# Nanobody replacements at a strand-rich site on a Xylariales But2 domain protein

A phenylalanine on one of the target's strands marked this site, with four side chains of the starting nanobody gathered around it. The target was the ubiquitin 3 binding protein But2 C-terminal domain-containing protein from Xylariales. All structures and binding changes were computed, not measured in the lab.

Target sequence: MPSIQKIAVVTCLALMSTAKPTRSFPRDGDAVILVEPTMYQIFPLAPSQSGPAVSQLEVQRTDDVSTLENIAVFSGIPAGAKSCLLGWTQAAAAERTEFTVSGNGLLASQQLPRLPGGDVSWESIVPIAEEAVAGGWPLLHPDTTSWPQVETAAGHIAGFVDCAETIYLKIQIDDRDTDGSVYLGQDAKNGLTLEVQ

Starting nanobody: AVQLQASGGGFVQPGGSLRLSCAASGFTSSIELMGWFRQAPGKEREFVSAIITSNGGTYYADSVKGRFTISRDNSKNTVYLQMNSLRAEDTATYYCAAKARNPDNPFRFDNYWGQGTQVTVSS

Predicted structure:
Amino acid sequence: MPSIQKIAVVTCLALMSTAKPTRSFPRDGDAVILVEPTMYQIFPLAPSQSGPAVSQLEVQRTDDVSTLENIAVFSGIPAGAKSCLLGWTQAAAAERTEFTVSGNGLLASQQLPRLPGGDVSWESIVPIAEEAVAGGWPLLHPDTTSWPQVETAAGHIAGFVDCAETIYLKIQIDDRDTDGSVYLGQDAKNGLTLEVQ
Amino acid sequence: AVQLQASGGGFVQPGGSLRLSCAASGFTSSIELMGWFRQAPGKEREFVSAIITSNGGTYYADSVKGRFTISRDNSKNTVYLQMNSLRAEDTATYYCAAKARNPDNPFRFDNYWGQGTQVTVSS
């Protein structure tokens, strides 16, 4: 059988706007902004269920139970990266993808050391997530709760993750708070971002 | 004019302490993150520490965890790096850095760098 090679895709956002008259500083290299991570859905109430990649961020907590979680995969991180900054963006309302939040939109994003060798499902991810927690891997809390109502474009910083050739994140509604759901369609201007330097 | 003014560097013996400060001025958009990088001669610039201004979250390189503390004053325009238990390998030029929201591209933060302040740890 022919070998299947996974090709890491780096998507760089090009600036099309006029240059801002700001002070220039010394730079230590070009920043790369990765967008549109590969997304998988996992289902705590159907632990063995897996499926093909999807494009949207979509998480749900109902009746105090996480019912839909995501695994986000950022690949193609340049070798020698010194900082990896997780964030998310939304375009102005007229250019925005579908973005809805019901109830609690506070997320928990747990960095994972790897994916399972087989299917990506809740039952295959949980042992890895437990290892990540015990190992002190980064846990971040992007908060989308009030942002669908904001008409202007916005970028958001969630925090630093550990740089690696590929970065894996388990994303859910934060379980320290109330029920909620988040849907955010992802494209070049909307969704999760990783700034690599 | 946007400026990041770093100060507090100097000479210190191993095991000593220094406190760096960085005052930000002239920014027309919100500063979302402030932090410190360092560069030793012949080496690439490396991350040291950062603080997210909106929630106070702090981050440290493994090499400095437990020895360095980043903080921000109540005015929110100045950050500090308290450096304790200094070692020879901490010798470097320390650069203050900031990320401020780009008003023309909401998907980006503009990076700003101050002039460095020298830290030398030697007996």
């Amino acid at each position: 059988m022919p070998s299947i090679q996974k090709i890491a895709v780096v998507t760089c956002l090009a600036l099309m706007s006029t240059a801002k008259p700001t002070r220039s500083f010394p730079r230590d290299g070009d920043a790369v902004i990765l967008v549109e991570p590969t997304m998988y859905q996992i289902f705590p109430l159907a632990p063995s269920q897996s499926g093909p990649a999807v494009s949207q961020l979509e998480v749900q907590r109902t009746d105090d139970v996480s019912t839909l979680e995501n695994i986000a995969v950022f690949s193609g991180i340049p070798a020698g990266a010194k900082s990896c900054l997780l964030g998310w963006t939304q375009a102005a309302a007229a250019e925005r993808t579908e973005f809805t939040v019901s109830g609690n939109g506070l997320l928990a994003s747990q960095q994972l050391p790897r994916l399972p060798g087989g299917d990506v499902s809740w039952e295959s991810i949980v042992p890895i997530a437990e290892e990540a927690v015990a190992g002190g891997w980064p846990l971040l809390h992007p908060d989308t709760t009030s942002w669908p109502q904001v008409e202007t474009a916005a970028g958001h910083i969630a925090g630093f993750v550990d740089c690696a050739e590929t970065i894996y994140l388990k994303i859910q509604i934060d379980d320290r708070d109330t029920d909620g759901s988040v849907y955010l369609g992802q494209d070049a201007k909307n969704g999760l971002t990783l700034e690599v330097q | 004019a946007v400026q990041l003014q770093a100060s507090g560097g100097g000479f210190v013996q191993p095991g000593g302490s220094l406190r760096l400060s960085c005052a930000a001025s002239g920014f027309t958009s919100s500063i979302e993150l402030m932090g410190w990088f360092r560069q030793a001669p012949g080496k690439e610039r490396e991350f040291v520490s950062a603080i997210i201004t909106s929630n106070g979250g702090t981050y440290y390189a493994d090499s400095v965890k437990g020895r360095f503390t980043i903080s921000r004053d109540n005015s929110k325009n100045t950050v500090y790096l308290q450096m304790n238990s200094l070692r020879a390998e901490d010798t470097a030029t320390y650069y203050c850095a900031a990320k401020a929201r780009n008003p023309d591209n909401p998907f980006r933060f503009d990076n700003y760098w101050g002039q460095g302040t020298q830290v030398t740890v030697s007996s």

Numbering is sequential along each chain, not by an antibody scheme. The phenylalanine was target F160, contacted by binder L33, F47, A50 and Y59. Every replacement was made in the binder, on the running best.

## Y59I+R108I+N111S

Y59 in CDR2 lay against target L140, G159 and F160. In CDR3, R108 sat near the like-charged target R27, and N111 grazed target Q197. This mutant amounted to a downgrade in predicted binding and was dropped. It could not be placed reliably, leaving the responsible replacement unclear.

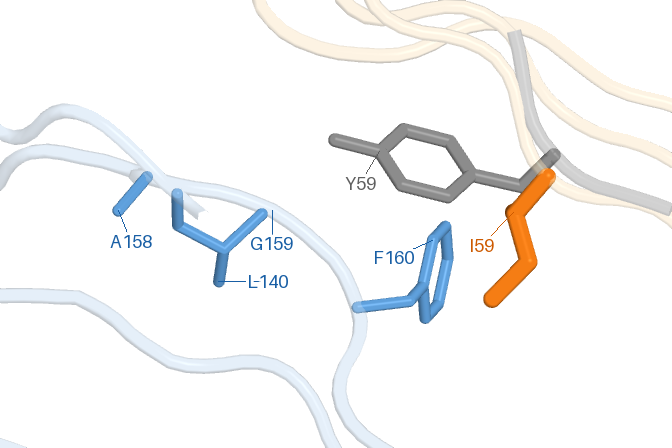
Y59I beside target L140, G159 and F160, with the old side chain gray, the new one orange and target residues blue. In every panel, a dashed line is a polar contact in that particular model; some don't hold up in repeat predictions, and the text doesn't count them.

## Y59I

This mutant changed only the tyrosine covering target L140, G159 and F160. The computed verdict was a large loss, so Y59 stayed. No dependable pose emerged, but isoleucine probably could not reproduce the ring's broad contact.

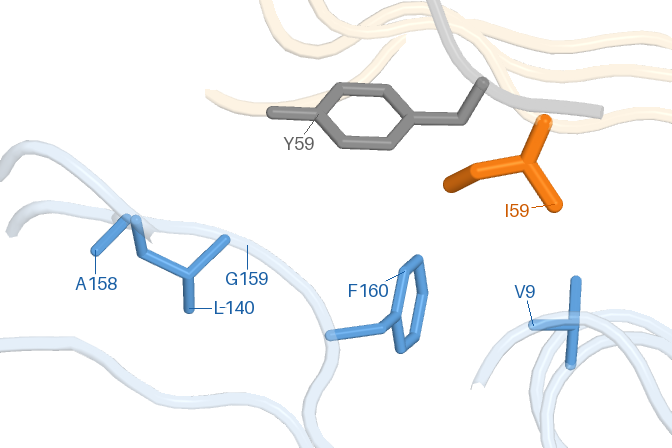
Y59I with target L140, A158, G159 and F160.

## K99W+R101Q+N111L

In CDR3, K99 touched target L85 and formed a salt bridge with target E195, R101 hydrogen-bonded to the target G155 backbone, and N111 brushed target Q197. The predicted hold on the target was looser, and the mutant was discarded. Its placement was uncertain, so contacts could not explain the loss.

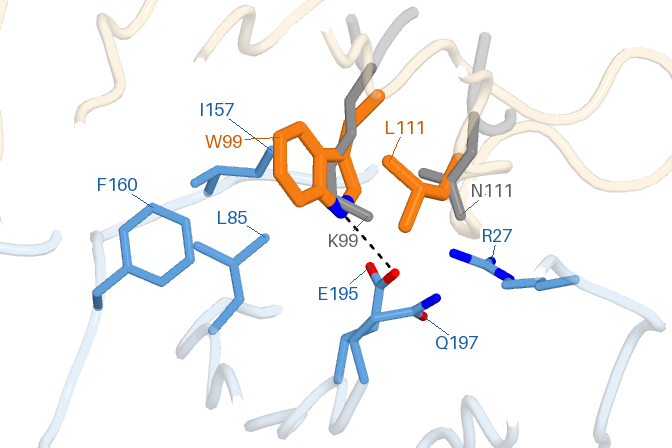
K99W+N111L with target L85, E195 and Q197.

## I52M+Y59R

In CDR2, I52 rested on target I157, and Y59 on the patch around target F160. Following these replacements, the target was predicted to be bound far worse than by the running best, which stood. There was no trustworthy pose, but losing Y59 again was a plausible cause.

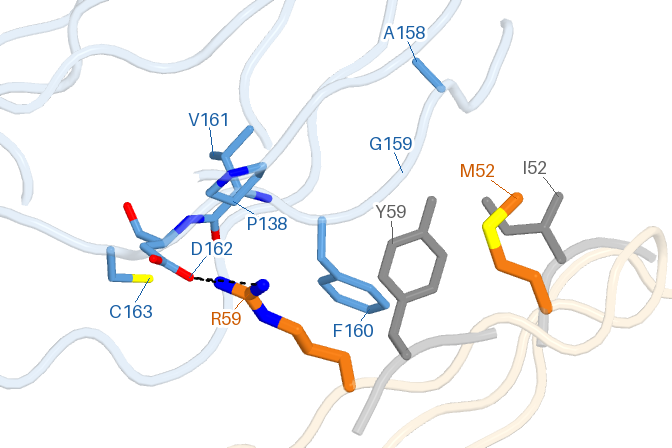
I52M+Y59R with target A158, G159 and F160.

## D110F

D110 in CDR3 had no steady contact with the target. Modelled binding for this mutant showed a large loss relative to the running best, so aspartate remained. The complex could not be confidently modelled. The aspartate may have supported the loop's shape in a way that a bulky nonpolar ring could not.

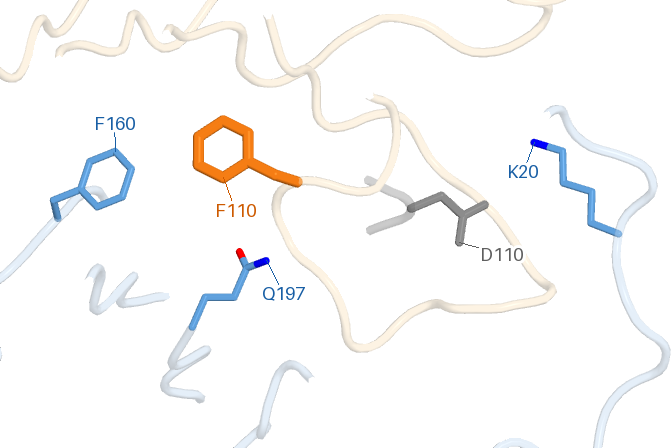
D110F laid onto the earlier design's pose, with target K20, F160 and Q197.

## K99T+P106Y+Y112F

Within CDR3, K99 contacted target L85 and E195, P106 met target A153, and Y112 had no consistent target partner. In this binder, the replacements reduced predicted binding and were not kept. Without a reliable pose, the removal of lysine's charge or proline's rigidity remained only a possible explanation.

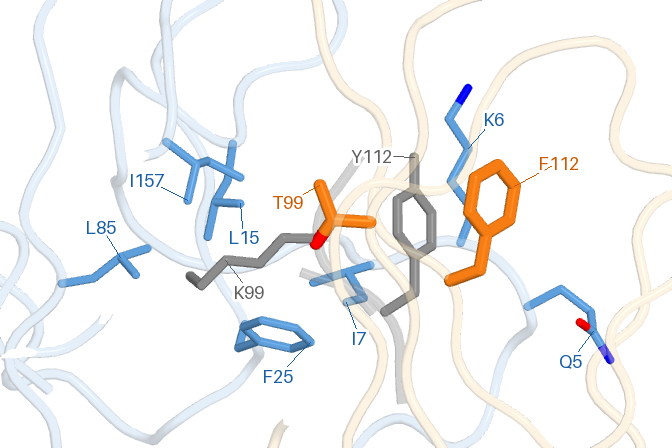
K99T+Y112F with target F25, L85 and I157.

## E32I

E32 in CDR1 only skimmed target I157. The replacement counted as a downgrade in expected binding, and glutamate stayed. Pairing two isoleucines might seem attractive, but no convincing pose resulted, and the original light contact did not explain the loss.

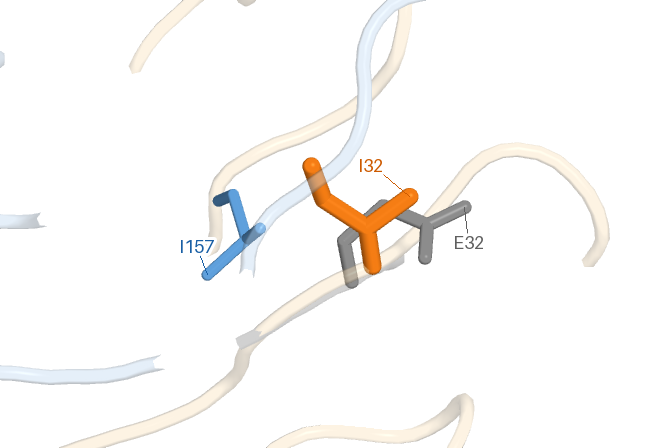
E32I with target I157.

## Y112G

Y112, at the end of CDR3, made no lasting target contact. The verdict on predicted binding was a large loss, leaving the starting design as the running best. The mutant found no well-defined position. Exchanging a ring for flexible glycine may have loosened the base of the loop.

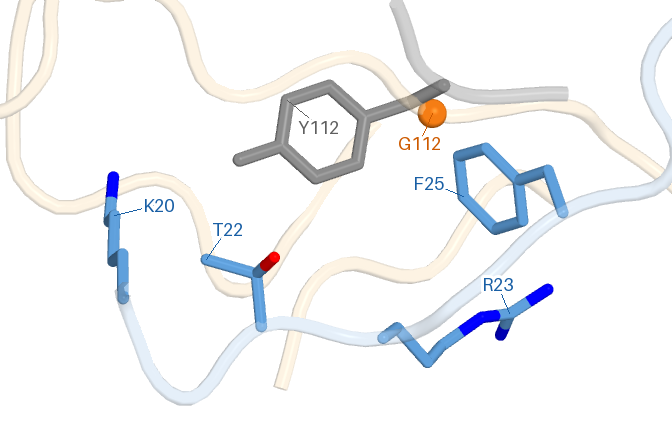
Y112G laid onto the earlier design's pose, with target K20, R23 and F25.

## F107V

F107 in CDR3 leaned on target T89 and K189. With valine there, the modelled hold was tighter, and this mutant became the running best. The pose shifted, bringing V107 against target A153 and A154. The smaller nonpolar side chain probably let the loop settle more comfortably beside these alanines.

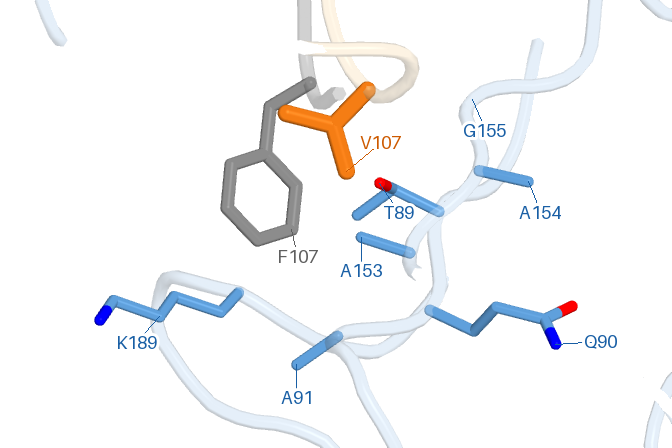
F107V with target T89, A153, A154 and K189.

## R108K+N111E

R108 now pressed against target R27 despite their shared positive charge, while N111 lightly touched target D28 and Q197. After these replacements, the target was expected to be bound better than by the running best, and both were carried forward.

In a shifted pose, K108 had no steady contact and E111 just reached target Q197. Binder E32 gained packing against target I157, and binder R101 a hydrogen bond to target H156. Relief of charge repulsion may have helped, though neither replacement was tested alone.

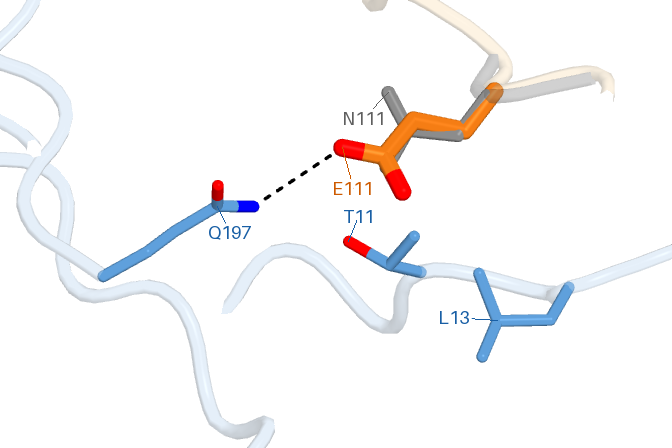
N111E with target T11, L13 and Q197, the old binder laid onto the new pose.

## I52N+V107T+Y112K

I52 now lay on target G159 and V107 on target A153 and A154, while Y112 still lacked a target partner. Computed binding fell far below that of the running best, and the mutant was set aside.

The binder adopted a different pose, with N52 only grazing target I157 and A158. T107 kept both alanine contacts, and K112 made no steady ones. Lost nonpolar packing at binder position 52 or lost loop support at 112 could have been responsible.

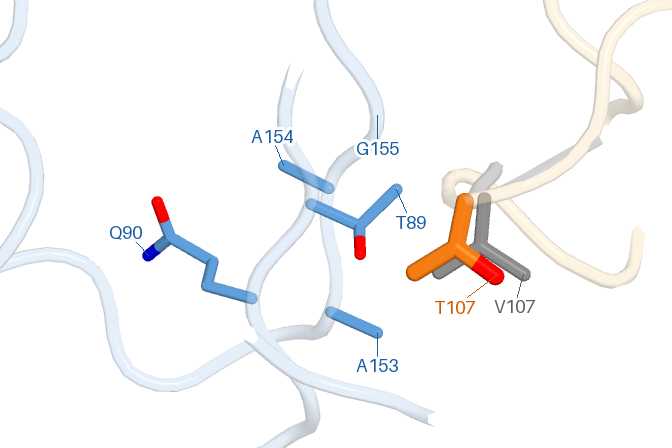
V107T with target T89, A153 and A154.

## K99E+R101F+K108S

K99 touched target I157 and paired with target E195. R101 hydrogen-bonded to target H156 and the target G155 backbone, and K108 had no regular contact. Together, the replacements boosted predicted binding and became part of the running best.

The pose shifted, and F101 spread across target T89, A153, A154 and G155, while S108 brushed target I33. Binder E32 gained contacts with target G155 and H156 and a hydrogen bond to the target I157 backbone. Small residues leave room for a flat ring, and these gains perhaps outweighed the costs. E99 sat near the like-charged target E195, and binder Y59, P106 and V107 lost contacts with target L140, G155 and A153, respectively.

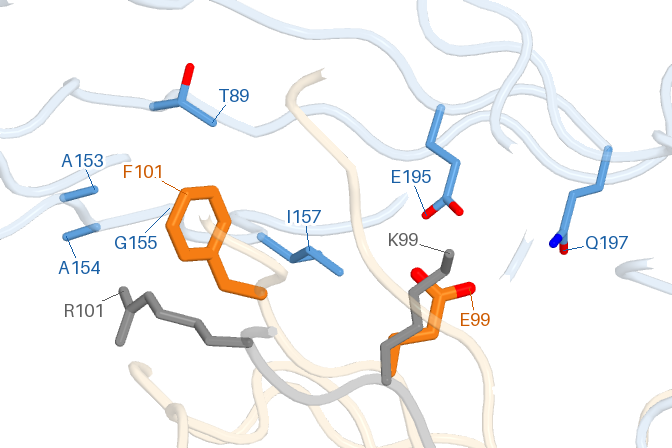
K99E+R101F with target T89, A153, A154, G155 and E195.

## N55G+E99R+N102S

N55 in CDR2 hydrogen-bonded to the target A158 backbone. In CDR3, E99 rested on target I157 near target E195, and N102 had no steady partner. This mutant was an upgrade in predicted binding and took over as the running best.

R99 restored the salt bridge to target E195, while G55 and S102 made no consistent contacts. As the pose shifted, binder V107 reached target I33 and binder L33 left target L85. Turning repulsion into attraction was a likely contributor, though no mutant isolated it.

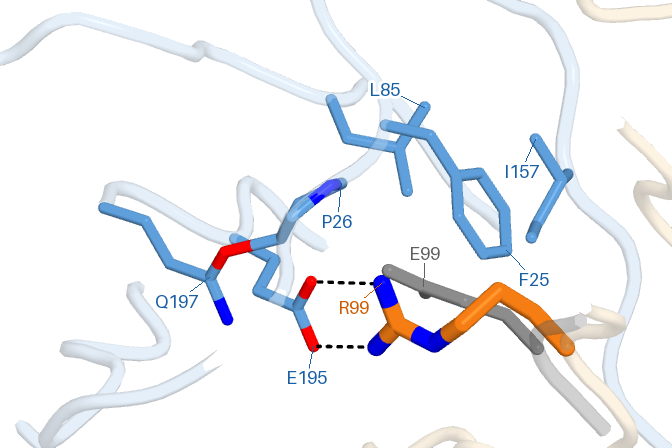
E99R with target L85, I157 and E195.

## F109I

F109 in CDR3 covered target T89, G155, H156 and I157. The modelled verdict was a large loss, so phenylalanine was retained. In a shifted pose, I109 met target I33 and E195 instead. Despite new contacts elsewhere, binder F101 lost target A153 and A154, and binder V107 lost target I33. The ring had probably anchored CDR3 along the target strand.

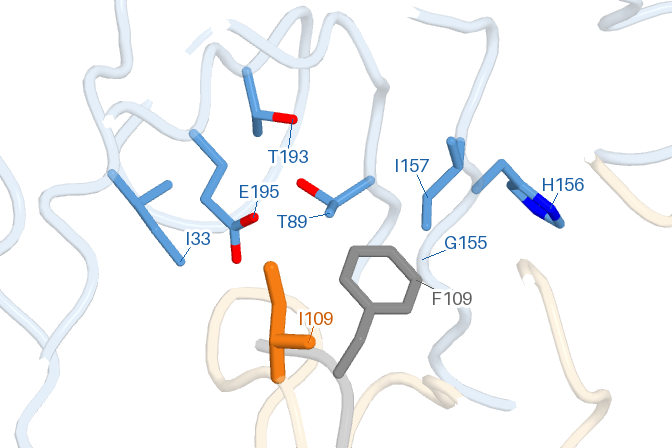
F109I with target I33, T89, G155, H156, I157 and E195.

## A97V+R99V+E111H

In CDR3, A97 and E111 had no stable target contacts, while R99 paired with target E195. The predicted hold loosened, and the running best stood.

The pose was different: V97 met target F160, V99 touched target L85 and I157, and H111 hydrogen-bonded to target S83 and Q197. These contacts apparently did not compensate for the rearrangement and the missing salt bridge.

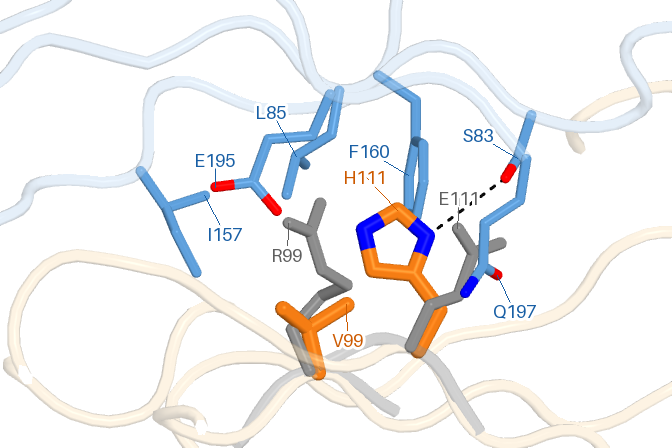
R99V+E111H with target S83, L85, I157, E195 and Q197, the old binder laid onto the new pose.

## The final design and what the predictions favored

The overall best came from the N55G+E99R+N102S mutant and carried N55G+K99R+R101F+N102S+F107V+R108S+N111E relative to the start. It was predicted to bind far better than the starting nanobody, through a confidently modelled interface.

Final sequence: AVQLQASGGGFVQPGGSLRLSCAASGFTSSIELMGWFRQAPGKEREFVSAIITSGGGTYYADSVKGRFTISRDNSKNTVYLQMNSLRAEDTATYYCAARAFSPDNPVSFDEYWGQGTQVTVSS

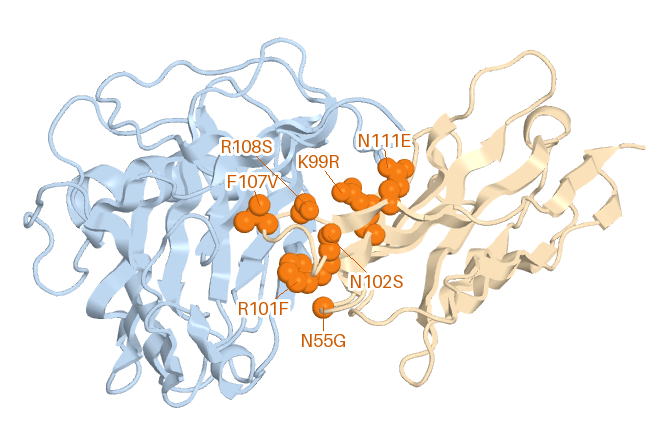
The final complex, with the target pale blue, the binder pale orange and side chains that differ from the start as orange spheres.

The predictions favored aromatic coverage of the target stretch from A153 to F160. Binder F101 lay over target T89 and A153 to G155, binder F109 over target T89 and G155 to I157, and binder Y59 against target F160, with a hydrogen bond to its backbone. The evidence was strongest for binder positions 59 and 109, where isoleucine alone caused large predicted losses.

Around those rings, the favored design placed nonpolar L33 on target F160 and I52 on target I157 and G159, while its polar E32 hydrogen-bonded to target H156 and the target I157 backbone. Valine did better than phenylalanine at binder position 107 and finished against target I33 and V35. Arginine at 99, opposite target E195, and removal of arginine at 108, near target R27, were favored only within combined replacements, as was F101.

The predictions argued against removing the binder's rings at 59 or 109, putting isoleucine at 32, or assuming that residues without target contacts were free to change, since D110F and Y112G each sharply reduced predicted binding.